# Recognition of FliW by a helical minibinder

One loop isoleucine of the flagellar assembly factor FliW, from Solirubrobacteraceae, met the starting minibinder in two ways, offering both a nonpolar side chain for packing and a backbone group for hydrogen bonding. Nothing here was assayed: all structures and effects on binding were model predictions.

Target sequence: MSVTLNSPRFGVVEIEDDGVIEFPLGLIGIEGTRYALIGQDDSAFAWLHSLDDPSFALPVMNPWTVFVDYEVEISDSEAARVGLTEADTTSVYVTVRATERQEDCSVNLRAPILVTEDRRGYQVINEFDSAPLRAPLFPQNTSQQAETAQSAA

Starting binder, 77 residues: MSFEEFYKLLKREAGGSEELLEKLIKIYISNIESIADNMSESTREYFRKGIEFIEELYEKERRERKREKYLKIKNKR

Predicted structure:
């Protein structure tokens, strides 16, 4: 079985049933519960593409490609809120804010997207202290980074 | 779903925690910003107005909670 996606970005794409990720609570503020990850050759990014609204696609990436010390800490109350258990093994993705200027590109380390082996997705609140809503993707000098982080907070 | 209904949903998810509600609002804004490049101008304006509505409603309720708190302190005497 497959799902046909008619994407403005990718044209017509066939998504096998095991490529469908169900988000029981959706992504915060975005309608729809069915998504697929669509990768691109030679790109660190993938697209988390809505199967319910073809105009909604979020760029995502594996946070450890840039943030080697990144940790995901989910409180017991947050795990209960979304319905995750200790038995769930997850892959982790973070949403990307892509802009024309590379120095302005950032990722949301505060609200990672967790995908279980049985293809359920959840956007969760990460309680790790060094997990900002806008973490710069590209290195900047120390004095510039300190000033930028202070302004962004 | 209307932005008012969405705000009520966020409050339910926050379970009475102002801190959690503020976090959920900020995550919502971040999600919209991540898809903004794929939006038409009219869709972008729709979400901009929605964000303003939610932020104004949150601040209005925050001020009302502060006012009620001050009234309770006065009445204990």

That isoleucine was the target's I28. The binder's second helix ran past it, reaching the target's I125 at one end and R97 and R134 near the other, while the following loop and third helix touched the target's F56. Each variant was made from the best design so far and compared with it.

## 1. E13->R/K26->R

In our computational screen, E13->R/K26->R was predicted to strengthen binding. In the binder's first helix, E13 had formed a salt bridge with the target's R81; R13 paired with the target's E78 instead and packed against R81 despite their like charges. In the second helix, R26 kept the lysine's contact with the target's L133, close to the positive R110. The binder's L24 also replaced K23 against the target's I125. Neither swap could be credited alone, and both were carried forward.

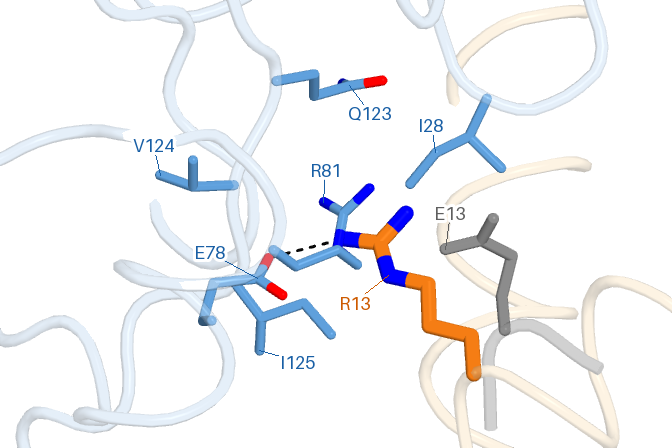
E13->R near the target's E78 and R81, with the old side chain gray, the new one orange and target residues blue. The close-ups each come from a single predicted structure, whose polar contacts are dashed; the description keeps to bonds found in a majority of the models.

## 2. N38->S

Binding with N38->S was predicted to hold about level. This binder loop asparagine now only grazed the target's R9, whereas serine packed against the target's S55 and hydrogen-bonded to its backbone. The new bond brought no evident advantage, and N38 stayed.

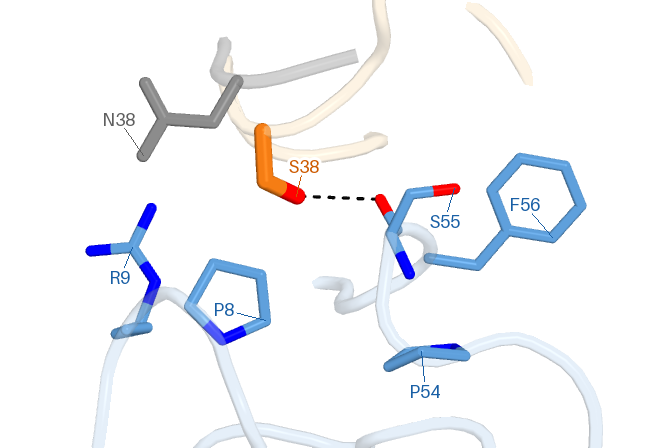
N38->S beside the target's R9 and S55.

## 3. R13->H/I27->Y

The predicted effect of R13->H/I27->Y on binding was strongly negative, and the model could not place the binder with confidence. Histidine lacked the reach and reliable charge with which R13 met the target's E78. Tyrosine added bulk where the binder's I27, in the second helix, had fitted against the target's I28, A111 and I125. Either could have been responsible; both were dropped.

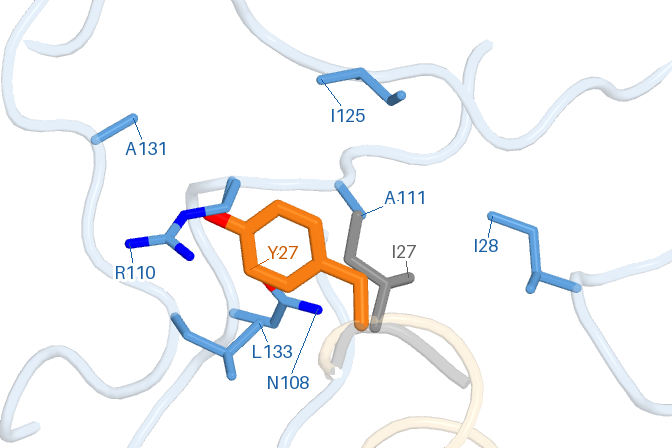
I27->Y, laid onto the earlier design's pose, among the target's I28, A111 and I125.

## 4. N31->L

In our screen, N31->L was predicted to weaken binding greatly, leaving no reliable pose. From the binder's second helix, N31 had hydrogen-bonded to the target's I28 backbone and to Q123. Leucine is similar in size but can make neither bond, which suggested that the polar amide mattered. N31 was retained.

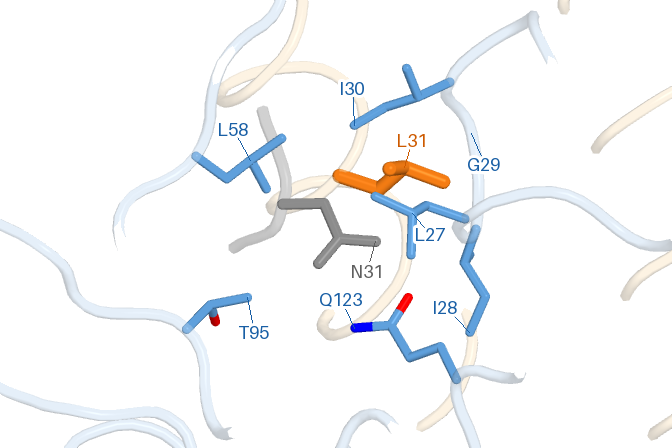
N31->L, laid onto the earlier design's pose, near the target's I28 and Q123.

## 5. R13->T

Binding with R13->T was predicted to worsen sharply, and the binder's position became uncertain. Short, neutral threonine could not reproduce the arginine's salt bridge to the target's E78. Since the original glutamate had also found a partner, a long, charged side chain seemed to suit this spot. R13 stayed.

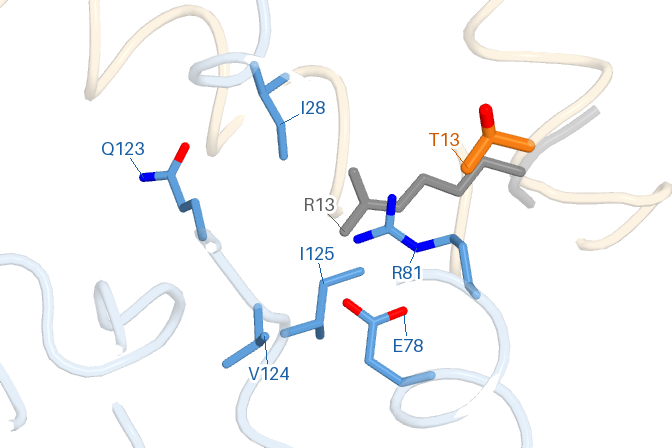
R13->T near the target's E78 and R81.

## 6. F47->V

The modelled effect of F47->V on binding was strongly negative, with no dependable complex. F47, in the binder's third helix, had packed against the target's F56. Valine was probably too small to replace that aromatic contact, and may also have supported the binder's fold less well. The swap was discarded.

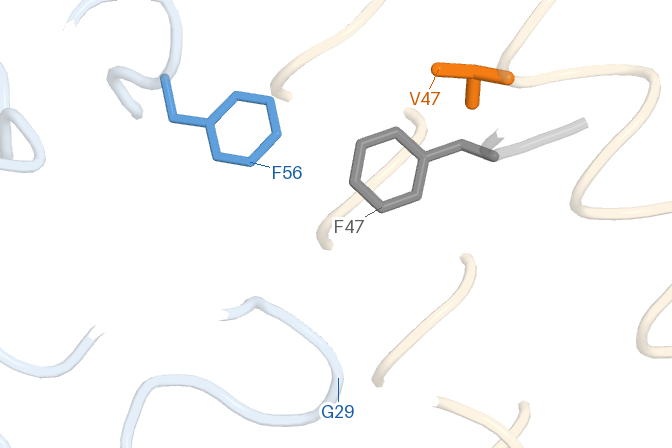
F47->V near the target's G29 and F56.

## 7. K23->D

Our screen predicted that K23->D would strengthen binding. The lysine, in the binder's second helix, had only brushed the target's R110 and E127. Aspartate formed a salt bridge with R110, and the binder's L20 gained contact with the target's I125. Replacing a positive charge with a negative one beside an arginine plausibly explained the gain, and D23 was carried forward.

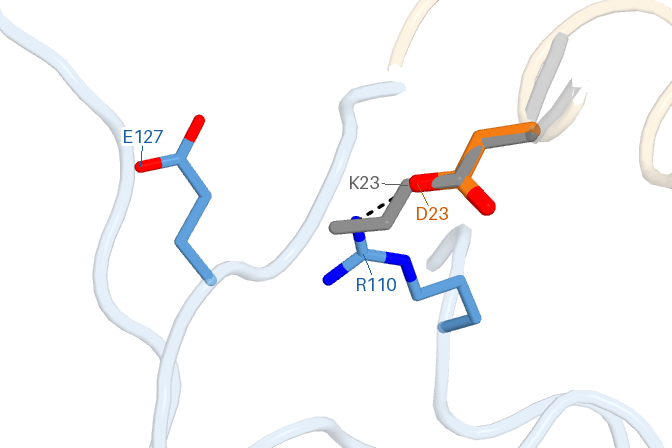
K23->D beside the target's R110 and E127.

## 8. F6->L/I27->Y

Binding with F6->L/I27->Y was predicted to worsen greatly, and no trustworthy pose emerged. Leucine removed the first-helix ring that lay against the target's G29, while tyrosine again enlarged the side chain facing the target's I28 and A111. Crowding by tyrosine would fit this result and variant 3, but neither isolated it. Both swaps were dropped.

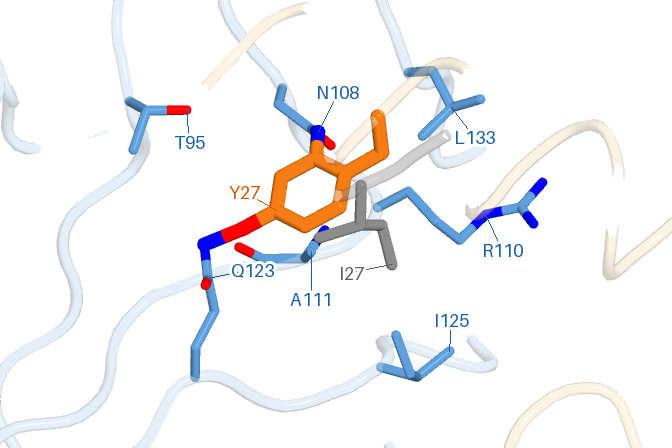
I27->Y among the target's R110, A111 and I125.

## 9. Y28->V/N31->D

The computed effect of Y28->V/N31->D on binding was strongly negative, and the complex could not be modelled confidently. The binder's Y28, in the second helix, had covered the target's G29, which valine might not reach. Aspartate kept the shape of the binder's N31 but lost its ability to donate hydrogen bonds near the target's I28 backbone and Q123. The two effects could not be separated, and neither swap was kept.

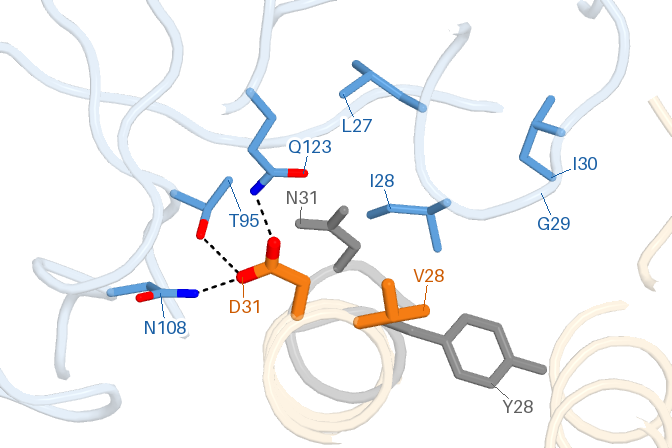
Y28->V/N31->D near the target's I28, G29 and Q123.

## 10. I27->T

In our computational screen, I27->T was predicted to strengthen binding. Threonine, branched like isoleucine but smaller, still packed against the target's I28 and A111. It gave up the target's I125, against which the binder's D23 now packed, as it did against R110. The binder's M1 lost a backbone hydrogen bond to the target's E31. Less bulk may have let the helix settle closer, and T27 was carried forward.

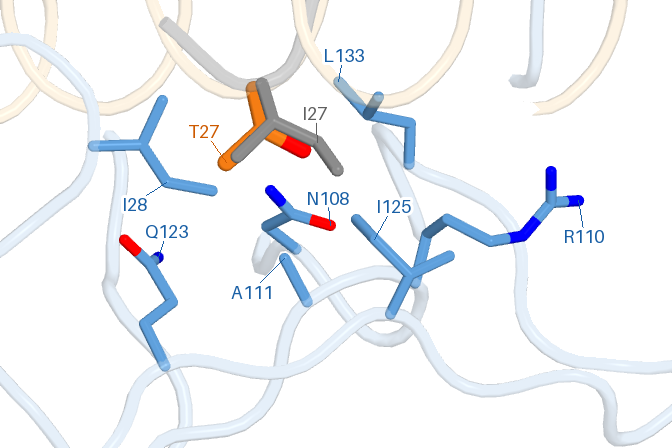
I27->T among the target's I28, A111 and I125.

## 11. N38->S

Binding with N38->S, tried in this new background, was predicted to hold roughly steady. The binder's asparagine had been packing against the target's P8, and serine traded that for a hydrogen bond to the target's S55 backbone. The exchange appeared even, so N38 remained.

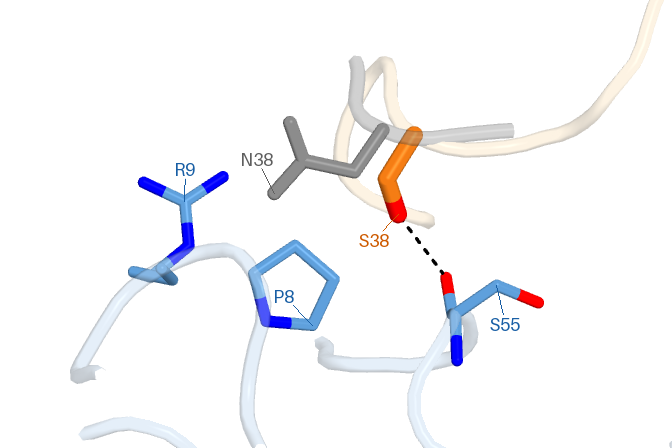
N38->S near the target's P8, R9 and S55.

## 12. F6->V/N38->S

The predicted effect of F6->V/N38->S on binding was about neutral. Valine scarcely reached the target's G29, and serine left the target's P8 for glancing contacts with R9, S55 and A57. The binder's M1 and R13 gained contacts with the target's E31 and I28, respectively, while its I35 lost the target's I30 and its A36 lost W47 and A57. Gains may have offset losses, and the ring of F6 seemed dispensable here. Neither swap was adopted.

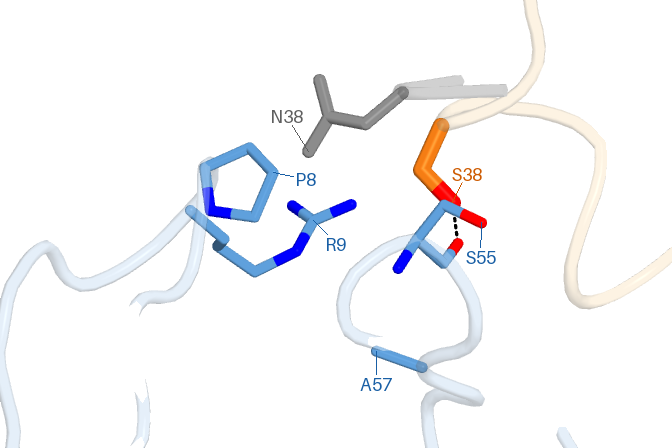
N38->S near the target's P8, R9, S55 and A57.

## 13. S30->E

Our screen predicted that S30->E would weaken binding greatly, and it gave no confident placement. The serine, in the binder's second helix, had only lightly touched the target's T95, N108 and L133. Such light contact need not mean spare room: glutamate may have been too large, or its charge too costly to bury. S30 stayed.

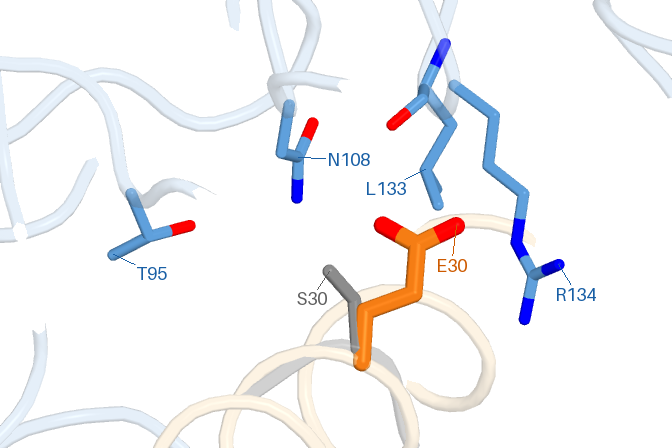
S30->E, laid onto the earlier design's pose, near the target's T95, N108 and L133.

## 14. D23->Y

Binding with D23->Y was predicted to worsen sharply. Tyrosine kept the packing against the target's R110 and I125 and added L133, while the binder's Y28 and N31 also gained nonpolar contacts. The salt bridge to R110 was lost, however, and the extra packing apparently could not replace it. D23 was retained.

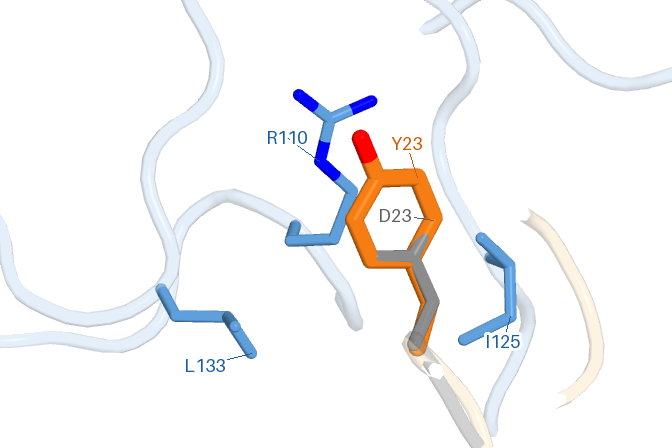
D23->Y against the target's R110, I125 and L133.

## 15. S30->E/E61->D

The modelled effect of S30->E/E61->D on binding was strongly negative, again without a reliable pose. E61, in the binder's third helix, had no steady contact with the target. Glutamate facing the target's T95 and N108 had produced a similar result alone, so it was the likelier cause. Both swaps were discarded.

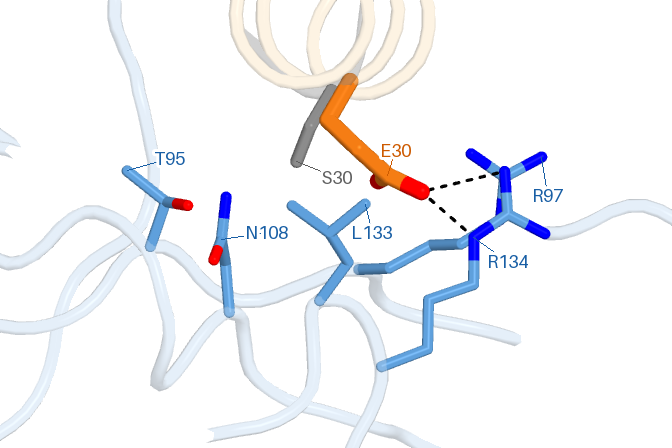
S30->E near the target's T95, R97 and N108.

## 16. E33->L

In our screen, E33->L was predicted to weaken binding greatly, leaving the pose unresolved. From the binder's second helix, E33 had formed salt bridges with both R97 and R134 of the target. Leucine offered those arginines no countercharge, which probably accounted for the loss. E33 stayed.

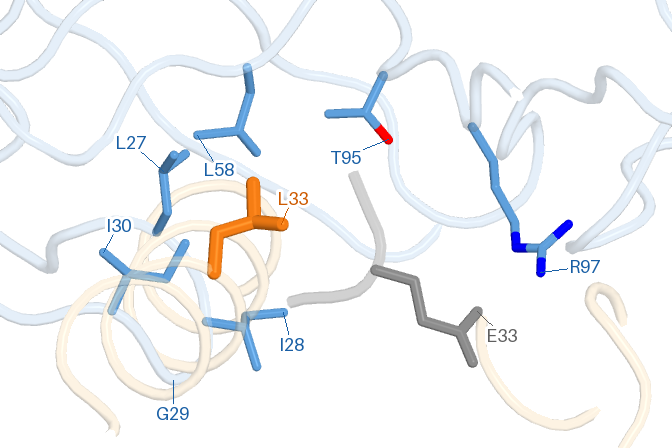
E33->L, laid onto the earlier design's pose, near the target's T95 and R97.

## 17. A36->Y

Binding with A36->Y was predicted to worsen. The binder's loop alanine had packed against the target's W47 and shared a backbone hydrogen bond with A57. Tyrosine made no lasting target contact, although the binder's N31 gained one with the target's I30. The ring probably kept the two backbones apart, and A36 was retained.

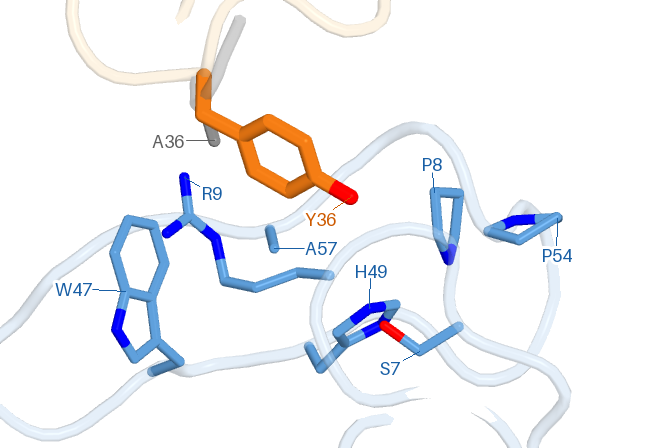
A36->Y near the target's W47 and A57.

## What FliW wants from a binder

The best design overall was variant 10, carrying E13->R/K23->D/K26->R/I27->T. It was predicted to bind far better than the starting design, through a confidently modelled interface.

Final binder: MSFEEFYKLLKRRAGGSEELLEDLIRTYISNIESIADNMSESTREYFRKGIEFIEELYEKERRERKREKYLKIKNKR

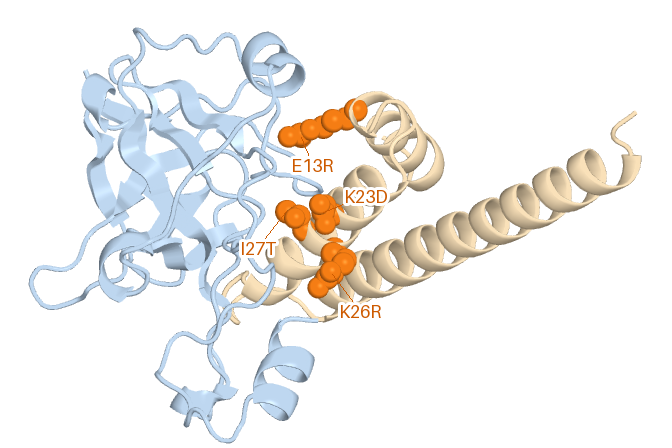
The whole final complex, with the target pale blue, the binder pale orange and side chains that differ from the start as orange spheres.

The predictions favored acidic side chains opposite the target's arginines: binder D23 for R110, and binder E33 for R97 and R134. At binder position 13 they favored a long, charged residue, with arginine reaching the target's E78.

Along the second helix, they favored a compact threonine at binder position 27 against the target's I28 and A111, a small residue at 30, and asparagine at 31 for the target's I28 backbone and Q123. Beyond it, they favored a small residue at binder position 36, consistent with backbone pairing to the target's A57, and phenylalanine at 47 against the target's F56. The binder's L20 and L24 covered the target's I125, though neither was varied. Binder positions 6 and 38 appeared more forgiving.

The predictions disfavored trading salt bridges or the bonds of the binder's N31 for nonpolar side chains, shortening binder residues 13 or 47, and adding bulk at 30, 36 and probably 27. Matched charge and close fit appeared to matter more than additional contacts.